Substitutions in a nanobody against a bacterial TIGR04076 repeat protein

The target is a putative repeat protein of the TIGR04076 family, from bacteria.

Target sequence: MGAQKARDLIVAVVAVKGRCPVYREGDSFTIAAGFKLLARQPLCLHALAVILPYYVALSRGVSPVALGLARAGDAAYLQCPDPCDLTGGGTVVFRVEPLR

Starting nanobody, numbered sequentially along the chain: EVQLVESGGGLVKPGGSLRLSCAASGFTFSDYDMAWFRQAPGKEREFVSAIWYDGVTANADSVKGRFTISRDNAKNSLYLQMNSLRAEDTAVYYCAASRESLASNEVEYWGQGTLVTVSS

Structure prediction before any mutation:
């Protein structure tokens, strides 16, 4: 699991459109040591699917800008896959950044 | 020594407005994520609003559209503009600072609080 040192990532909910049954703005959880998911509330499995492709790179210092997940800085932005206008659920935007 | 000092609390009628301030010292303010939490009598402390070091914000559902968080890095100050106040907004409001997580159990620094009372 990686020859490089992994940084912990904080995943925070920064926007919710519609009515998400799982997340509210201000919720957060941690991806520790580059592979451990630490959460104190339920997590949406569909939302995890959009985070999983990127957490390895982000924890090893790959720029969110280089990944196409930000315009600038060290925080990446990812949207859950729920198109809430068509599903009646909630569209959630996550901010993912390394612990400083 | 790190200090977070809230001010601007008081008594206000329903529908009214208040602006809270939090003066910060003892750390590099521009590097920190900031938040407001509140605690009503007999209840647990709850999240109100957050502003990350780069200006991105988030708000609890109960305050969306009514409260606006802002920061002024030149003045080392955090603000909360509270409009359309309701009785259920009555609480002690706390300034919080962290570089890691704004989850309530992982906040690095807390202020001592300022009381907001919304009452006829």
């Amino acid at each position: 699991m990686g020859a490089q040192k992994a940084r912990d990532l904080i995943v925070a909910v920064v926007a919710v459109k519609g009515r998400c049954p799982v997340y509210r703005e201000g919720d957060s959880f941690t991806i520790a040591a580059g592979f451990k998911l630490l959460a104190r509330q339920p997590l949406c499995l569909h939302a995890l699917a959009v985070i999983l492709p990127y957490y390895v790179a982000l924890s090893r210092g790959v720029s969110p800008v280089a990944l196409g997940l930000a315009r600038a800085g060290d925080a990446a932005y990812l949207q859950c896959p729920d198109p809430c206008d068509l599903t009646g659920g909630g569209t959630v935007v996550f901010r993912v950044e390394p612990l400083r | 020594e790190v200090q977070l000092v809230e001010s601007g609390g008081g008594l206000v009628k329903p529908g009214g407005s208040l602006r809270l301030s939090c003066a910060a010292s003892g750390f590099t303010f521009s590097d920190y994520d900031m938040a407001w939490f509140r605690q009503a009598p007999g209840k647990e402390r709850e999240f109100v609003s957050a502003i990350w070091y780069d200006g991105v914000t988030a708000n609890a559902d109960s305050v969306k559209g009514r409260f606006t968080i802002s920061r002024d890095n030149a003045k080392n100050s955090l603000y909360l503009q509270m409009n359309s106040l309701r009785a259920e907004d009555t609480a002690v409001y706390y300034c919080a600072a962290s570089r890691e997580s704004l989850a309530s159990n992982e906040v690095e620094y807390w202020g001592q609080g300022t009381l907001v009372t919304v009452s006829s």

Every structure and binding outcome here comes from computation, not experiment.

For the A58R variant, the predicted affinity falls far below that of the starting design, which serves as the baseline. Binder A58, in CDR2, rests against target V14 and E25. Arginine might seem a natural partner for that glutamate, but the variant cannot be placed reliably on the target. The likely reason is that a site fitting a methyl group has no room for a long, charged chain. A58 stays.

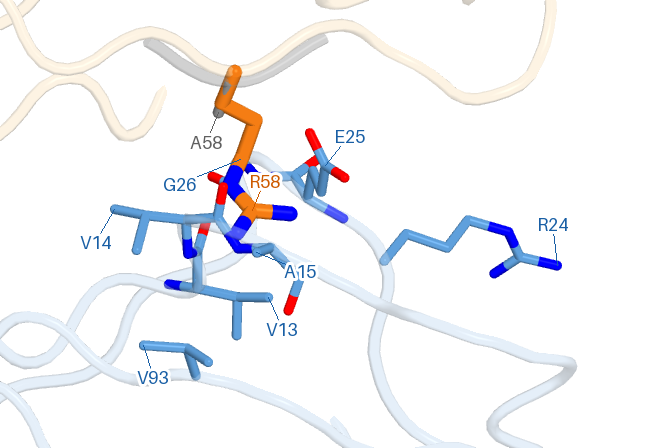
A58R laid onto the baseline pose, with the old side chain gray, the new one orange and target residues, including V14, E25 and G26, blue. Dashes in these pictures mark polar contacts in a single prediction; some don't hold up in repeat predictions, and the text doesn't count them.

With D33N in CDR1, the binder is predicted to hold the target more tightly. Binder D33 forms a salt bridge with target R100 but also sits near the like charge of target E97. The neutral asparagine only grazes R100, while binder Y53 gains a hydrogen bond and packing with E97. Removing the repulsion plausibly outweighs both the lost bridge and a new approach of binder R99 to the positive target R100. This variant becomes the baseline.

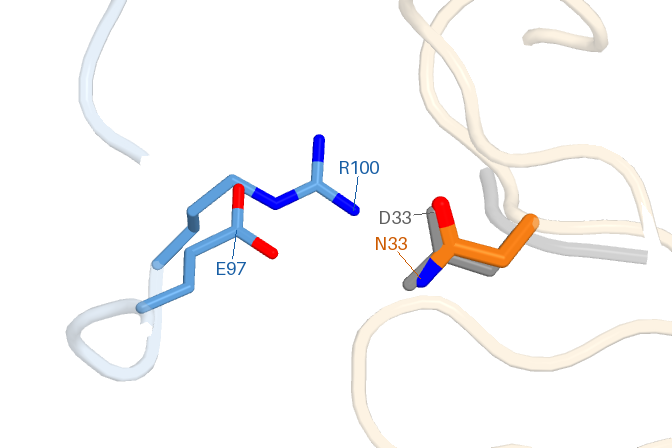
D33N beside target E97 and R100.

Bearing the D54P substitution, the binder is expected to bind far less strongly. D54, in CDR2, makes a salt bridge with target R95, and the proline variant yields no trustworthy complex. Proline removes the charge and restricts the loop backbone, and either change could be responsible. The baseline keeps D54.

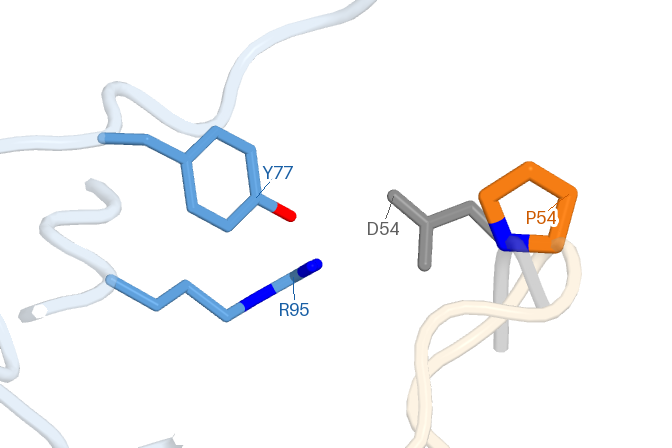
D54P laid onto the baseline pose, near target Y77 and R95.

For the variant combining N33T and A103N, the computed affinity improves. In CDR1, position 33 goes from brushing target R100 to having no consistent contact. In CDR3, position 103 trades light contact with target G26 and S28 for equally light contact with S28 and Q41. The clearer changes lie elsewhere: binder D31 swaps its backbone hydrogen bond to target R100 for a salt bridge, binder W52 gains packing against target A12, and binder V56 shifts from target Y77 to V14. Binder K64 loses a hydrogen bond to the backbone of target V16. The benefit may come from this resettling, but neither substitution can be credited alone. Both enter the baseline.

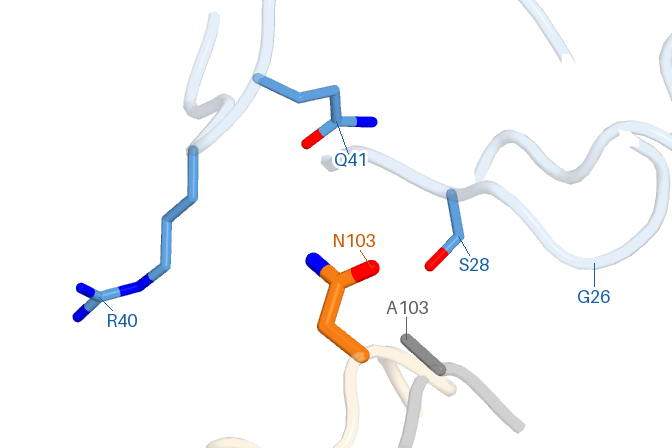
A103N with target G26, S28, R40 and Q41.

With L102G, the modelled binder holds the target less tightly. L102, in CDR3, makes a backbone hydrogen bond to target S28. Glycine loses that bond and only skims target G26, and binder E106 stops packing against target R40. Since glycine can also form backbone bonds, the leucine probably helps by keeping the loop in shape. L102 is retained.

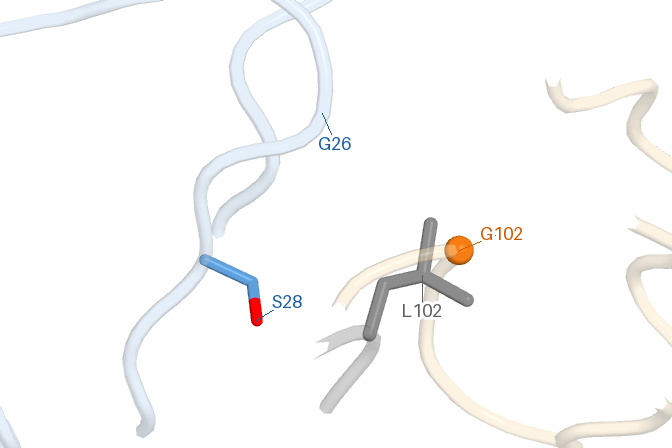
L102G next to target G26 and S28.

Bearing T57L in CDR2, the binder is predicted to bind less strongly. Threonine and leucine both make only marginal contact with target V14, and binder K64 regains its hydrogen bond to the backbone of target V16. These contacts do not explain the decline. T57 stays.

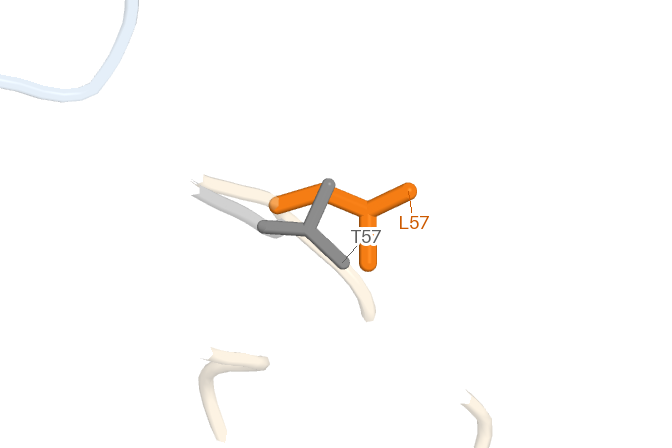
T57L, with no target residue close enough to be drawn.

For the V56D variant, the expected affinity drops sharply. V56, in CDR2, lies against target V14, and with aspartate the binder finds no dependable docking position. Although target R95 is nearby, pressing a carboxylate against a nonpolar valine probably costs too much in lost hydration. The baseline is unchanged.

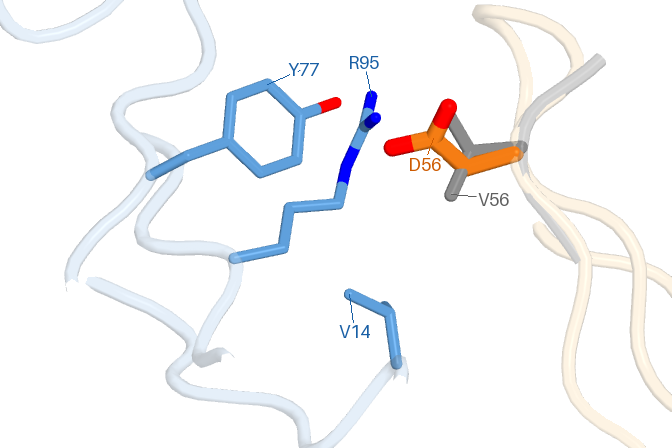
V56D laid onto the baseline pose, among target V14, Y77 and R95.

With W52I, predicted binding is far weaker. The broad indole of W52, in CDR2, covers target A12, V14 and R95, whereas the isoleucine variant has no well-defined placement. Being hydrophobic seems insufficient here, as a short, branched side chain is unlikely to span the same stretch of strand surface. W52 is kept.

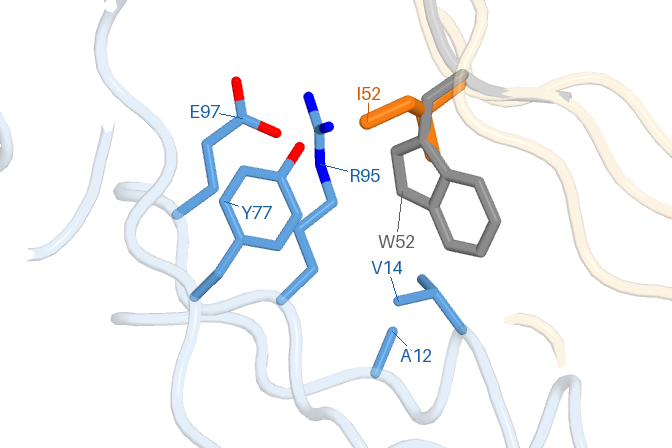
W52I laid onto the baseline pose, facing target A12, V14, Y77, R95 and E97.

Bearing R99E in CDR3, the binder is computed to bind much less strongly. Binder R99 only brushes target I10 and L99, and the glutamate makes no lasting contact. Nearby, binder E100 loses its packing against target I10 and binder L102 loses its backbone bond to target S28, although binder K64 recovers its bond to target V16. Reversing the charge beside the acidic E100 may disturb the loop, which would explain so large an effect from so lightly engaged a residue. R99 stays.

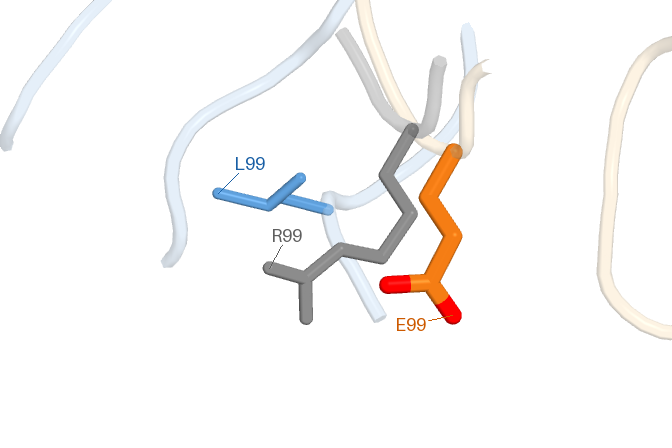
Binder R99E near target L99.

For the variant with D31K and E106I, the predicted affinity declines. In CDR1, the salt bridge from D31 to target R100 gives way to a glancing lysine contact. In CDR3, isoleucine preserves the packing of E106 against target R40 but not its salt bridge. Binder E100 also comes away from target I10. The lost charge pairs are the likely cause, though their shares cannot be separated. Neither substitution is kept.

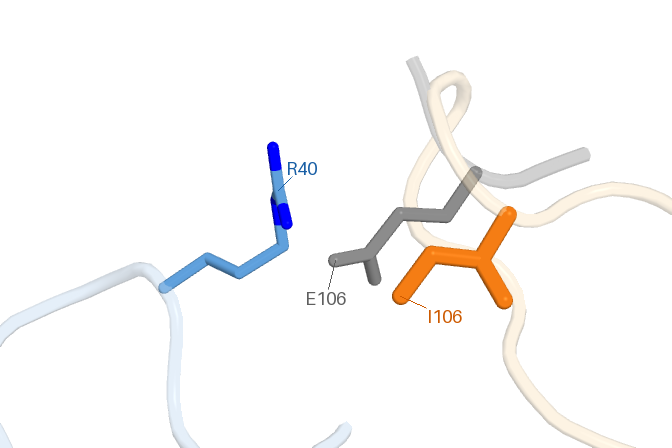
E106I against target R40.

With W52F, the binder is expected to grip the target less tightly. Phenylalanine reaches the same target residues as tryptophan, namely A12, V14 and R95. Its smaller ring presumably covers them less completely, so keeping the partners need not preserve the quality of the packing. The baseline retains tryptophan.

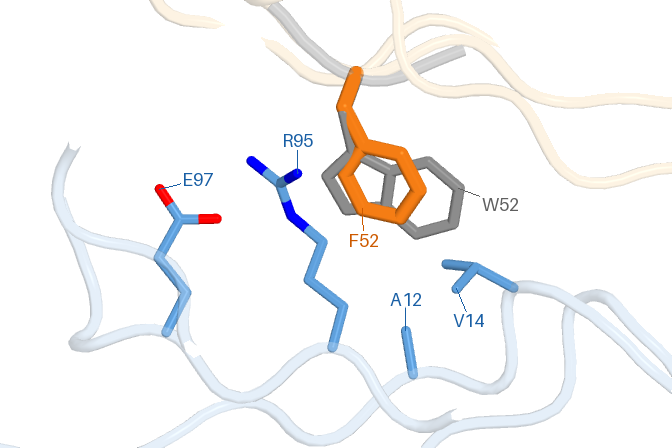
W52F with target A12, V14, R95 and E97.

Bearing V56A, the modelled binder binds less strongly. Alanine gives up the packing against target V14 and makes only faint contact with target Y77 and R95. Target E25 also loses its packing with binder A58 and K64 and its backbone hydrogen bond from binder N59. Together with V56D, this suggests that position 56 needs enough nonpolar bulk to seat the neighbouring stretch of CDR2. V56 stays.

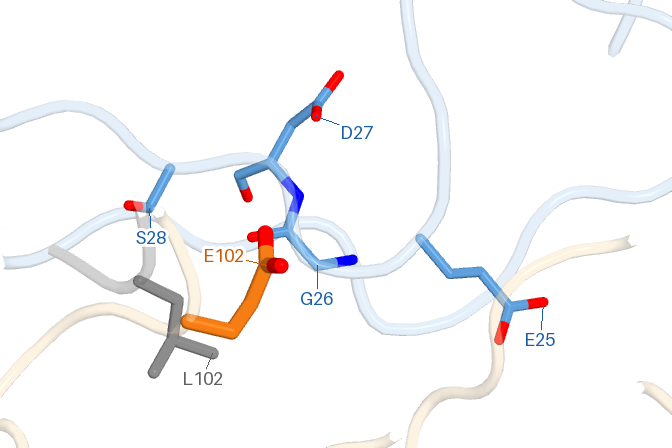
V56A beside target V14, Y77 and R95.

For the W52Y variant, the computed affinity falls steeply. Tyrosine still lies against target V14 and R95 but loses A12, and the backbone bond between binder L102 and target S28 disappears. Since phenylalanine keeps those contacts and costs less, the added hydroxyl may be poorly accommodated on this partly nonpolar patch. W52 remains in the baseline.

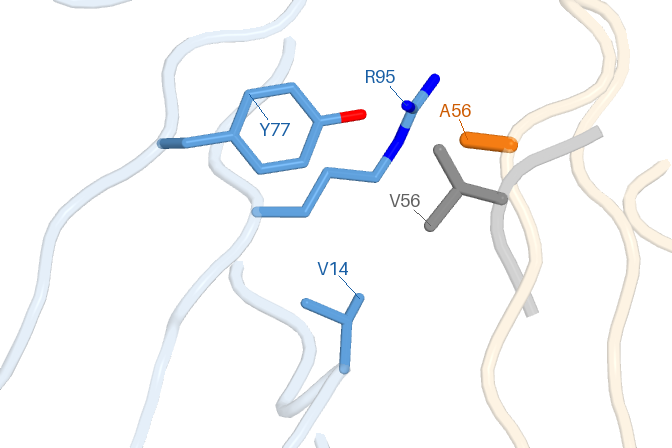
V56A is shown above.



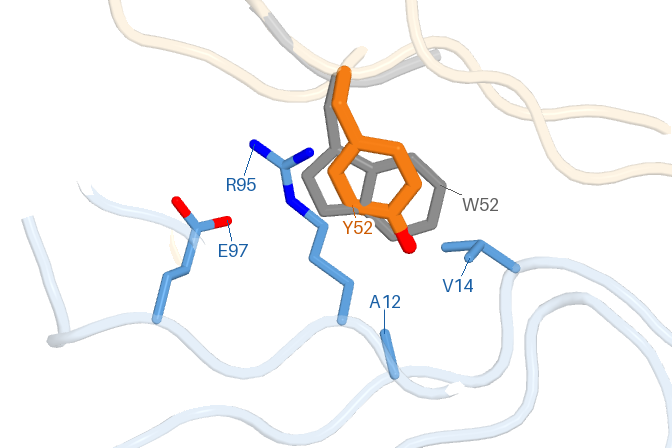
W52Y facing target A12, V14, R95 and E97.

With R99Y and S101T together in CDR3, the binder is predicted to attach less tightly. Where arginine had only slight contacts, tyrosine packs against target L99 and R100 and hydrogen bonds to the backbone of R100. Position 101 exchanges a hydrogen bond to target S28 for packing against target I10 and S28, and binder L102 settles against target G26. However, binder D31 loses its salt bridge to target R100, and binder E100 loses its packing with target I10. The new contacts apparently do not repay these losses. The pair is not carried forward.

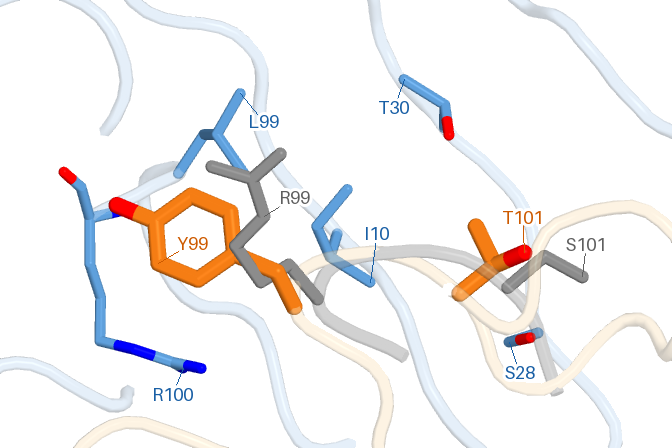
R99Y and S101T with target I10, S28, T30, L99 and R100.

Bearing S101T alone, the binder is expected to bind more strongly. The serine hydrogen bond to target S28 is replaced by threonine packing against target S28 and F29. The extra methyl group may fit this strand better or steady the loop, enough to offset lost packing between binder K64 and target E25, and between binder E100 and target I10 and L99. The comparison also points to R99Y as the harmful part of the preceding pair, at least alongside T101. S101T joins the baseline.

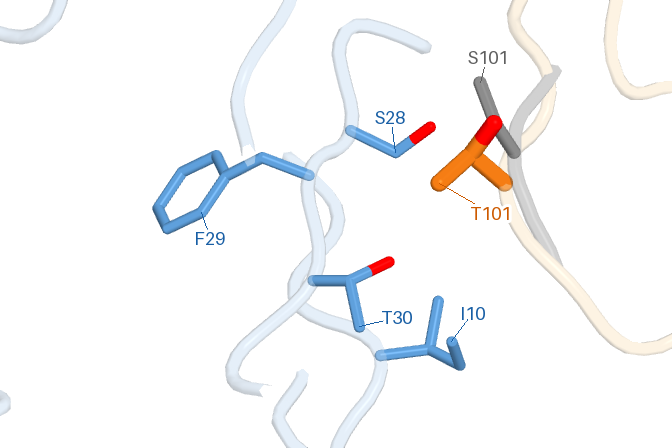
S101T beside target I10, S28, F29 and T30.

This baseline is the best design overall. It differs from the start by D33T, S101T and A103N, its predicted binding is far stronger, and its interface is modelled with confidence.

Final sequence: EVQLVESGGGLVKPGGSLRLSCAASGFTFSDYTMAWFRQAPGKEREFVSAIWYDGVTANADSVKGRFTISRDNAKNSLYLQMNSLRAEDTAVYYCAASRETLNSNEVEYWGQGTLVTVSS

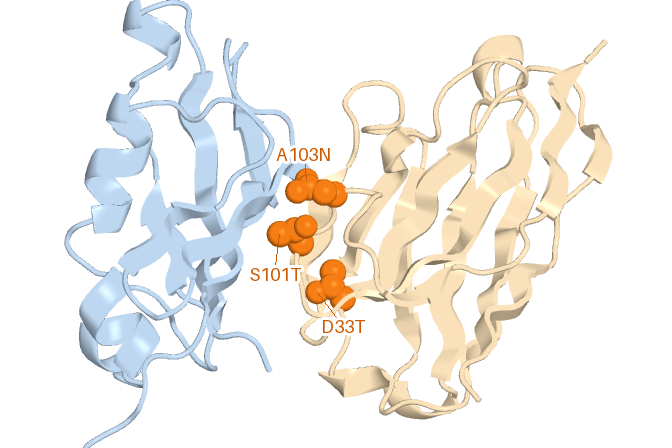
The whole final complex, with the target pale blue, the binder pale orange and the side chains that differ from the start as orange spheres.

The predictions favor a binder whose CDR2 fits closely over the target strands around A12, V14 and R95. That means tryptophan at 52, ahead of smaller aromatics or isoleucine, a nonpolar valine at 56, a small alanine at 58, and aspartate at 54 to pair with target R95. Threonine is preferred to leucine at 57 for reasons the contacts leave open. In CDR3, they favor threonine at 101 against target S28 and F29, leucine at 102 with its backbone bond to S28, and arginine at 99. At 102, glycine weakens predicted binding, and glutamate (L102E) weakens it greatly and leaves no reliable pose, perhaps because target E25 and D27 lie nearby.

Around this core, the favored design pairs binder D31 with target R100, binder E106 with target R40, and binder K64 with target E25, while a neutral residue at 33 accompanies the hydrogen bond from binder Y53 to target E97. The predictions disfavor acidic side chains at binder positions 33, 56, 99 and 102, a bulky charged residue at 58, proline at 54, and removing the acids at 31 and 106 together.